The surface covered by this 88-residue minibinder was made largely of loops, bordered by stretches of helix. It belonged to a tRNA (guanine-N(7)-)-methyltransferase from a Phycisphaerae bacterium. Every structure here was predicted, and every verdict on binding was calculated from those models rather than measured.

Target sequence: MSFGLSRGKTLDVGDVGIDMRTLPTFEEGRIDPRSWFANTDAPLEIEIGSGKGTFLLQESQQRVEPNYLGFEWAAEFYRYAADRIRRNHSTNVKMVHGDATEFLRFWCEDNVADVLHLYFSDPWPKTRHHKRRVIQDATLETFHRVLKPGGILHVVTDHEVLWEWCCEHFARNTHLFTMSPFSSSPSAGEGELVGTNFERKYRTEGRPFHATTLKRVT

Starting binder sequence: MKLTLEQHIAKIEEYFNKFKKTGSAKFAIDLKPAVYKMVAEDDEDDDEIDELYAKINVGLRMYLDDDDGDVVFDNAPVDRFLEILRAR

A model of the two together, with the target as the first chain:
Amino acid sequence: MSFGLSRGKTLDVGDVGIDMRTLPTFEEGRIDPRSWFANTDAPLEIEIGSGKGTFLLQESQQRVEPNYLGFEWAAEFYRYAADRIRRNHSTNVKMVHGDATEFLRFWCEDNVADVLHLYFSDPWPKTRHHKRRVIQDATLETFHRVLKPGGILHVVTDHEVLWEWCCEHFARNTHLFTMSPFSSSPSAGEGELVGTNFERKYRTEGRPFHATTLKRVT
Amino acid sequence: MKLTLEQHIAKIEEYFNKFKKTGSAKFAIDLKPAVYKMVAEDDEDDDEIDELYAKINVGLRMYLDDDDGDVVFDNAPVDRFLEILRAR
């Protein structure tokens, strides 16, 4: 382990947590994840790689009208985030244990999400692992399909080389997305992008972030 | 610019030692790209280095996002990472 979580507490995912391994096979048809929420007509926002759930908790406490769906591959982070959200009574949030891009590609229905959030994703330094980076030509096609018309994708990274990779992909996929200036979330403070403690520490040290909002074409 | 192995080790040691001494976010922030750059420029195909990088990257990110005091950074992955590099 590279760190310890929780001060000895037993984590309870409750009704917040969903394990991708329990889903029906995608061969039986796609899933509309809006059906997992009490208000199935509400806007849907999805976070790819939710970590400790800091962003989703902050957003859901500020905005009760949207539904928020977070994905986290690491079981310990998933359990921590889901338990944290459960204890804070954010009833418009679900956390999924699993690979977000796999879910979106194989399970997720067309035109269901209003916003996709991709914050501080893993940079995968070795060339042979670049295929594991979230931003790919194929994943941009998937993101376009699952977003509603008028939907948006937010991207933020602290990593210059990953940012260059992302911009190269955005530039060759202008048929799917148009880049625009980043639009901050309501839960972010003045001058902040996302409003997490990670971001605040970088700002205190005067260190840059790279950010954009991509608008779905058509 | 591509660094030599010795230059990579020296940068990572500097930031890590200062991080251990001070606990300062400043040095954790500097350590992240230094470890990335070493692995990105590494010509050897070493699964242990890749696994250690992943542990270091996750650990630094979790430490930097912590405001609750729940996160305890584990030095062992960085120690092992440097041990492997020094032995080359």
């Amino acid at each position: 382990m590279s760190f310890g979580l929780s001060r000895g507490k037993t984590l309870d995912v409750g009704d917040v947590g969903i394990d991708m391994r329990t889903l029906p096979t995608f061969e039986e048809g796609r899933i509309d994840p809006r059906s997992w929420f009490a208000n199935t007509d509400a806007p849907l926002e999805i976070e790819i790689g939710s970590g400790k759930g800091t962003f989703l908790l902050q957003e859901s406490q500020q905005r009760v009208e949207p539904n928020y769906l977070g994905f986290e591959w690491a079981a310990e982070f998933y359990r921590y985030a889901a338990d944290r959200i459960r204890r804070n009574h954010s009833t418009n949030v679900k956390m999924v244990h699993g690979d977000a891009t796999e879910f979106l590609r194989f399970w997720c229905e067309d035109n269901v999400a209003d916003v996709l959030h991709l914050y501080f994703s893993d940079p995968w330094p070795k060339t042979r692992h670049h295929k594991r980076r979230v931003i790919q030509d194929a994943t941009l096609e998937t993101f376009h399909r699952v977003l509603k018309p008028g939907g948006i994708l937010h991207v933020v990274t602290d990593h210059e080389v990953l940012w260059e990779w992302c911009c190269e992909h955005f530039a060759r996929n202008t048929h799917l997305f148009t880049m625009s200036p980043f639009s901050s979330s309501p839960s972010a403070g003045e001058g902040e992008l996302v409003g997490t403690n990670f971001e605040r520490k970088y700002r205190t040290e005067g260190r840059p972030f790279h950010a954009t909002t991509l608008k779905r074409v058509t | 610019m591509k660094l030599t192995l010795e230059q990579h080790i020296a940068k990572i040691e500097e930031y890590f030692n200062k991080f251990k001494k001070t606990g300062s976010a400043k040095f954790a922030i500097d350590l992240k790209p230094a470890v990335y750059k070493m692995v990105a420029e590494d010509d050897e195909d070493d699964d242990e280095i890749d696994e250690l990088y992943a542990k270091i990257n996750v650990g630094l990110r979790m430490y930097l996002d912590d405001d609750d005091g729940d996160v305890v950074f584990d030095n062992a992955p960085v120690d092992r990472f440097l041990e492997i590099l020094r032995a080359r």

The binder's helix 2 ran from the target's Lys201, Glu205 and Arg207 to its Pro123 and Pro125. An acidic binder loop then met the target's Lys126 and Arg128. Helix 3 came back past the target's Asp122, Phe77 and Phe198, and the next loop followed the target's N-terminal tail. Each variant carried substitutions in the binder and was compared with the parent, the best design up to that point.

## Variant 1: I29V, N57Q, D65F, D70I

Together, I29V, N57Q, D65F and D70I were predicted to weaken binding severely. The variant could not be placed reliably on the target, so only the old contacts offered clues. The binder's Asp65, at the end of helix 3, had hydrogen-bonded to the target's Thr54 and the backbone of Asn197 and Phe198, which a phenyl ring cannot do. However, isoleucine at 70 also gave up a hydrogen bond, to the target's Tyr80, and positions 29 and 57 were interface residues too, so no single cause stood out.

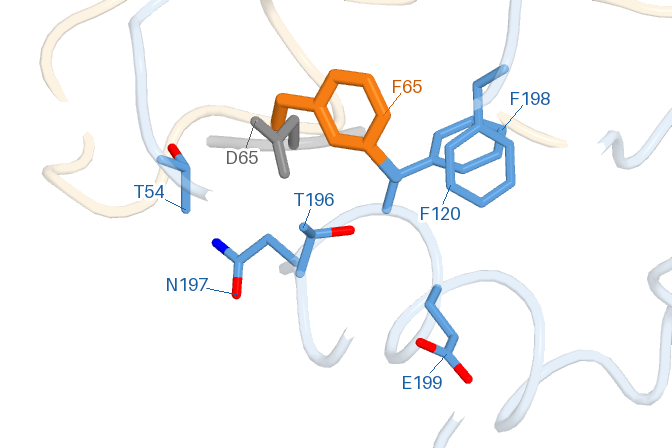
D65F is shown with the old side chain in gray, the new one in orange and target residues, including Thr54, Asn197 and Phe198, in blue. Each close-up shows one of several predicted models, with close polar atoms joined by dashes; the text goes by what most predictions agree on, which may be fewer bonds.

## Variant 2: A40G, V58E

Combining A40G with V58E left the ranking essentially unchanged, and the parent stayed. In helix 2, glycine kept only a trace of the alanine's contact with the target's Pro125. In helix 3, Glu58 still lay against the target's Phe77, but lost Phe3 and came near the like-charged Glu72. New hydrogen bonds from the binder's Asp70 to the target's Ser6 may have offset these costs.

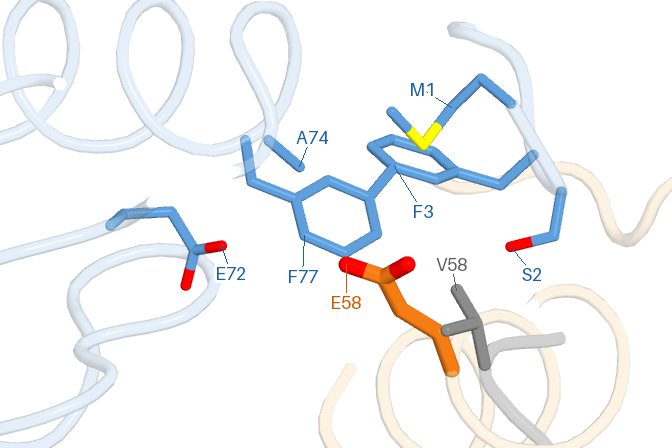
V58E is shown with the target's Phe3, Glu72 and Phe77.

## Variant 3: D42N, V58L, D68N, D74R

The set D42N, V58L, D68N and D74R had no clear predicted effect and was not kept. Neutralizing binder position 42 removed a salt bridge to the target's Lys126, although the binder's Asp50 formed one instead. Leu58 touched the target's Phe77 but not Phe3, and position 68 remained peripheral. The binder's Arg74 lay along the target's first three residues and preserved the main-chain hydrogen bond to Ser2, which needs no particular side chain.

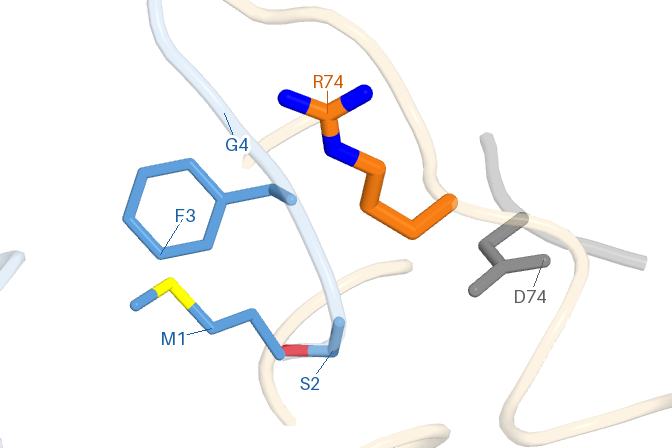
D74R is shown beside the target's Met1, Ser2, Phe3 and Gly4.

## Variant 4: Y36W

The single substitution Y36W was predicted to strengthen binding, and this variant became the parent. From helix 2, the tyrosine had rested on the target's Pro123, Pro125, His159 and Val161 while hydrogen-bonding to Arg133. Tryptophan gave up that bond and kept the same packing partners. Proline rings stack well against aromatic faces, so the broader indole probably covered this patch more fully. Elsewhere, the binder's Tyr53 gained a hydrogen bond to the target's Asp122.

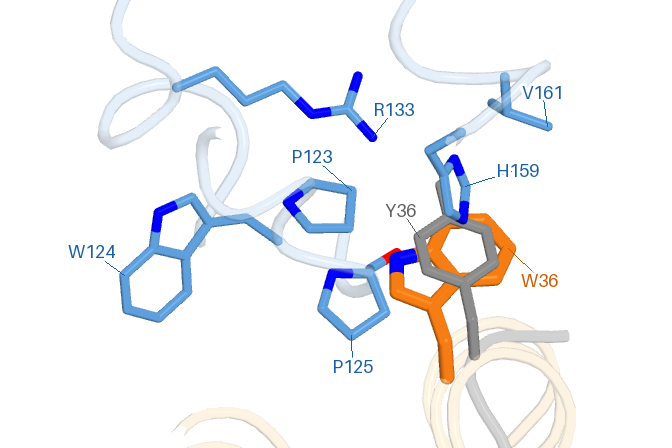
Y36W is shown among the target's Pro123, Pro125, Arg133, His159 and Val161.

## Variant 5: A54R

With A54R, the design ranked about level with the parent, which was retained. The alanine in helix 3 had made no lasting contact with the target. Arginine reached the target's Trp124, but also brought its positive charge close to Arg132. Added packing and repulsion may have roughly cancelled.

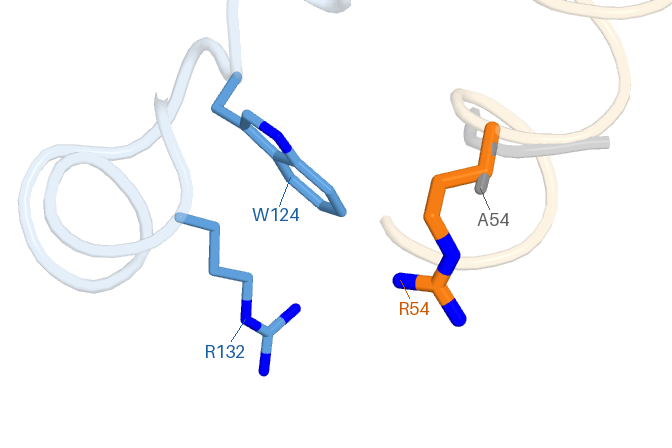
A54R is shown with the target's Trp124 and Arg132.

## Variant 6: W36Q

W36Q was predicted to destabilize the complex and was dropped. Glutamine only grazed the target's Pro123, Pro125 and His159, and no longer reached Val161. Read alongside the tyrosine and tryptophan results, this suggested that the patch rewarded a broad ring, for which a slender polar side chain was a poor replacement.

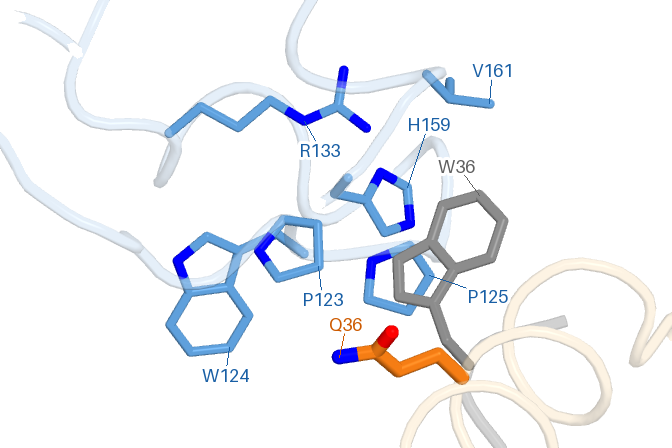
W36Q is shown with the target's Pro123, Pro125, His159 and Val161.

## Variant 7: A25G, K26R, D42P, D67W

For A25G, K26R, D42P and D67W together, the predicted effect was strongly negative. No trustworthy binding arrangement emerged. In the parent, the binder's Ala25 and Lys26 had touched the target's Lys201 and Glu205, Asp42 had made a backbone hydrogen bond to the target's Lys126, and Asp67 had engaged the target's Arg84 and Asn197. Glycine can loosen a helix, proline constrains a loop, and tryptophan cannot form a salt bridge, so any of these might have contributed.

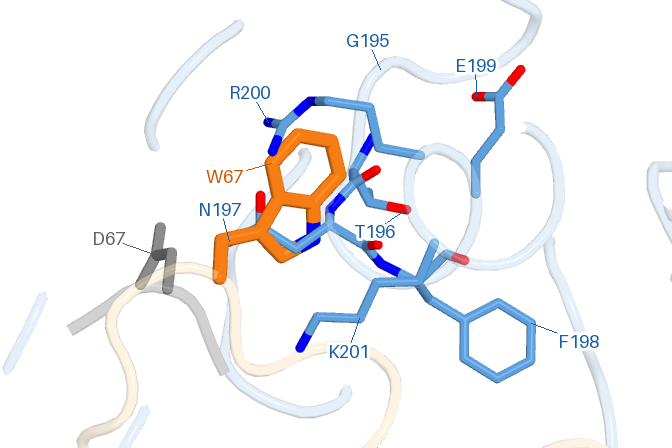
D67W is shown near the target's Asn197, Phe198 and Lys201, with the variant superimposed on the parent's pose.

## Variant 8: D47E

D47E made no appreciable difference to predicted binding and was not carried forward. The aspartate, early in helix 3, had only brushed the target's Arg128. Glutamate offered the same charge with longer reach but found no stable partner, so little was gained or lost.

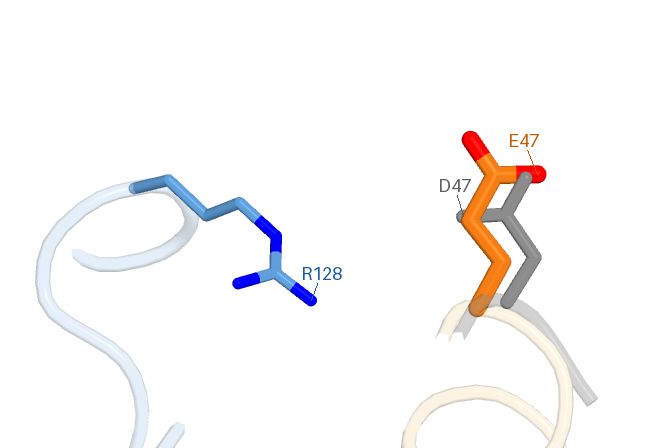
D47E is shown with the target's Arg128.

## Variant 9: K26L, I29T, E44M, M62K

The variant with K26L, I29T, E44M and M62K ranked far worse, and its position on the target was left uncertain. The binder's Ile29 had lain against the target's Lys201, Tyr202, Glu205 and Arg207, and threonine offers less nonpolar surface. The binder's Met62 had sat among the target's Phe3, Phe77, Tyr80 and Lys52, where a positive charge would probably be unwelcome. Binder positions 26 and 44 also lost their charges, so the damage could not be apportioned.

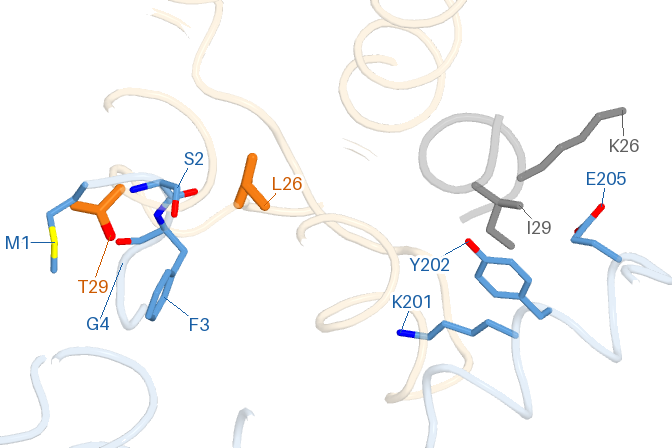
I29T and K26L are shown on the variant superimposed on the parent's pose, with target residues including Lys201, Tyr202 and Glu205.

## Variant 10: D68W

Introducing D68W was predicted to weaken binding, so the parent stood. In the loop after helix 3, the aspartate had made a backbone hydrogen bond to the target's Arg7. Tryptophan leaned on the target's Arg84 instead, and the neighboring binder Gly69 lost its bond to the target's Ser6. The bulky ring may have shifted the loop away from the target's tail.

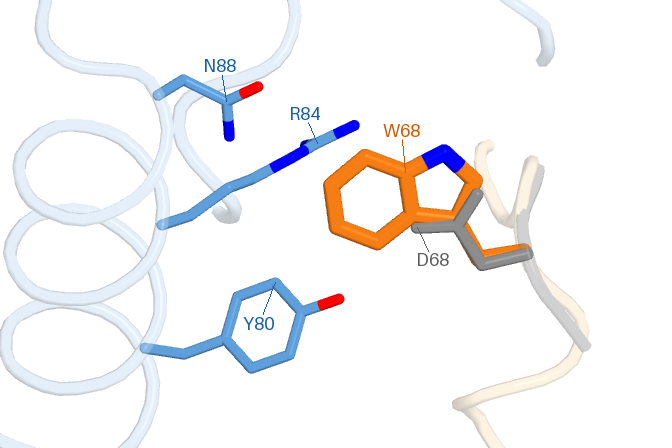
D68W is shown with the target's Tyr80, Arg84 and Asn88.

## Variant 11: P33E, D50Q, A54R, N57H

P33E, D50Q, A54R and N57H were jointly predicted to stabilize the complex, and all four passed into the new parent. In helix 2, Glu33 formed a salt bridge to the target's Arg207 where proline had made no regular contact. Gln50 lay against the target's Lys126 and His129, giving up a salt bridge to Arg128 that the binder's Asp47 took over. His57 packed against the target's Asp122, to which the asparagine had hydrogen-bonded.

The binder's Arg54 again touched the target's Trp124, but this time it also paired with Asp122. Because A54R alone had been neutral, any benefit from it probably depended on the accompanying substitutions.

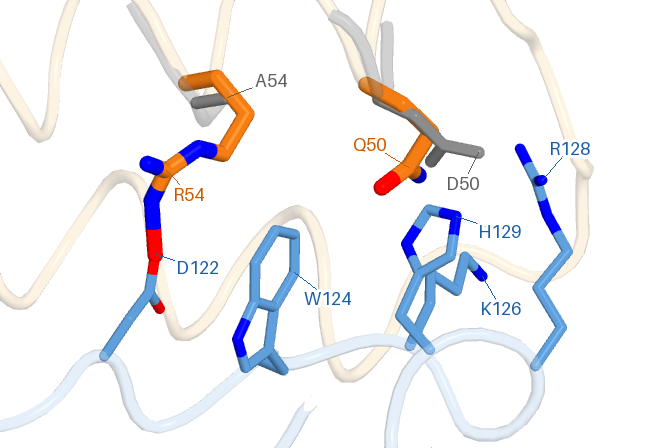
D50Q and A54R are shown with the target's Asp122, Trp124, Lys126, Arg128 and His129.

## Variant 12: Y53F

Y53F ranked worse than the parent and was set aside. The ring in helix 3 still rested on the target's Pro125, but without a hydroxyl it could not hydrogen-bond to Asp122. The binder's His57 also slipped from the target's Asp122 to Pro123. Since only an oxygen atom had been removed, the lost hydrogen bond was the likeliest explanation.

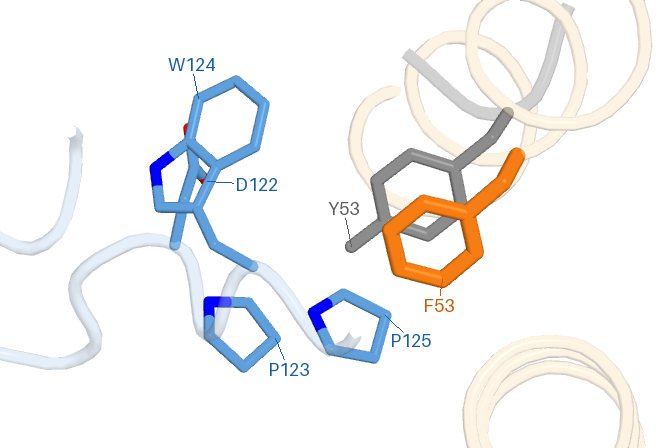
Y53F is shown with the target's Asp122, Pro123, Trp124 and Pro125.

## Variant 13: Q50D, R54L, K55E, M62F

The predicted effect of Q50D, R54L, K55E and M62F, all in helix 3, was negative, and none was kept. Asp50 recovered its salt bridge to the target's Arg128. Leu54 stayed on the target's Trp124 but could not pair with Asp122, which the binder's Arg61 engaged instead. Glu55 lost the backbone hydrogen bond to the target's Ser2, and Phe62 kept the methionine's partners except for the target's Phe3. A looser hold on the tail may have mattered, but no substitution was tested separately.

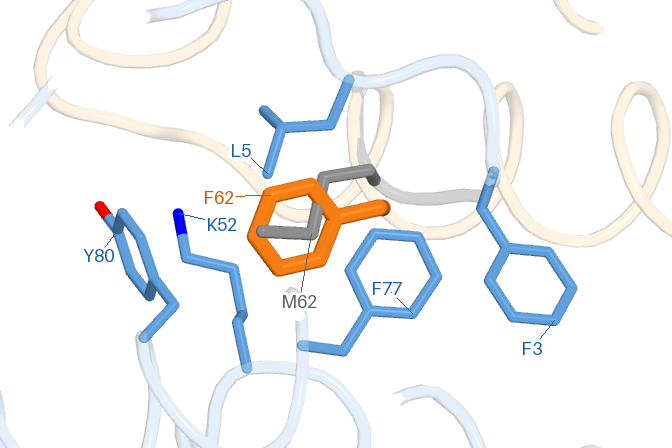
M62F is shown among the target's Phe3, Lys52, Phe77 and Tyr80.

## Variant 14: Y63W, P77F

The pair Y63W and P77F ranked better and gave a new parent. At the end of helix 3, tryptophan skimmed the target's Lys201 just as tyrosine had. In helix 4, the binder's new Phe77 packed against the target's Met1, which proline had scarcely reached. The binder's Lys55 also traded its bond to the target's Ser2 for contact with Phe3. Extra nonpolar packing on the tail was a plausible reason for the gain, although a contribution from Trp63 could not be excluded.

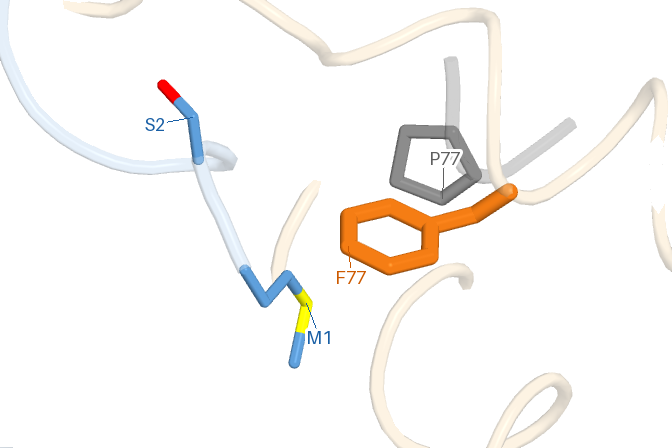
P77F is shown with the target's Met1 and Ser2.

## Variant 15: D65N

D65N was predicted to weaken binding, leaving the parent in place. Asparagine kept the packing and hydrogen bond to the target's Phe198, but lost the bonds to Thr54 and Asn197. The two side chains are nearly the same size, so the site apparently preferred a carboxylate, whose oxygens can both accept hydrogen bonds from hydroxyl and backbone NH groups.

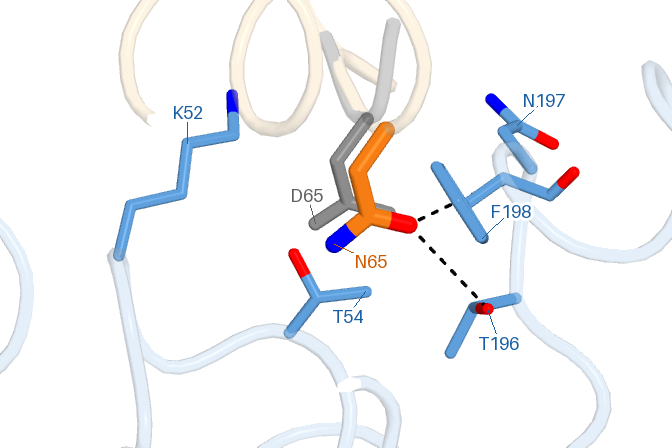
D65N is shown with the target's Thr54, Asn197 and Phe198.

## The resulting design

The best design overall was variant 14, carrying P33E, Y36W, D50Q, A54R, N57H, Y63W and P77F. It ranked far better than the starting binder, and its interface was predicted with confidence.

Final binder sequence: MKLTLEQHIAKIEEYFNKFKKTGSAKFAIDLKEAVWKMVAEDDEDDDEIQELYRKIHVGLRMWLDDDDGDVVFDNAFVDRFLEILRAR

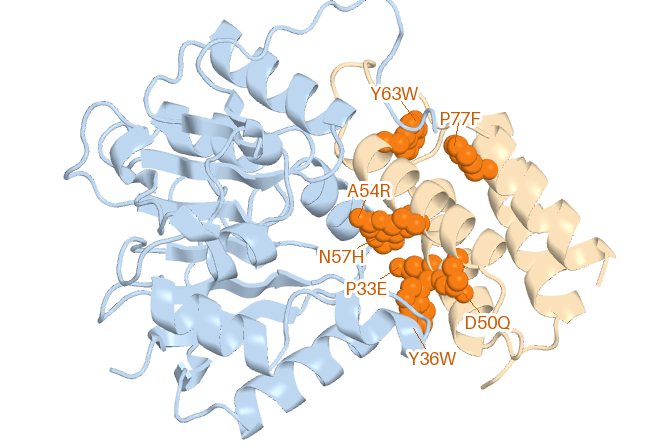
The whole final complex is shown with the target in pale blue, the binder in pale orange and the side chains that differ from the start as orange spheres.

## What this target wants from a binder

Single substitutions gave the firmest evidence. The predictions favored a large aromatic at binder position 36, with tryptophan the best tried, against the target's Pro123, Pro125, His159 and Val161. They also favored tyrosine at 53, with its hydroxyl on the target's Asp122, and aspartate at 65, facing the target's Thr54 and the backbone of Asn197 and Phe198.

With support only from combined substitutions, the models favored glutamate at 33 beside the target's Arg207, glutamine at 50 by its His129, arginine at 54 and histidine at 57 around its Asp122, and phenylalanine at 77 on its Met1, accompanied by tryptophan at 63. The binder's Ile29 and Met62 supplied nonpolar packing, and every variant that altered either ranked worse, though always with other changes present. Its acidic loops complemented the target's Lys52, Arg84 and Arg128, while positions 47 and 58 seemed tolerant of the replacements tried.

The predictions argued against glutamine at 36, removing the hydroxyl at 53, neutralizing 65 and placing a bulky ring at 68. They also counseled caution in changing several established contacts at once, since each of the largest predicted losses came from doing so.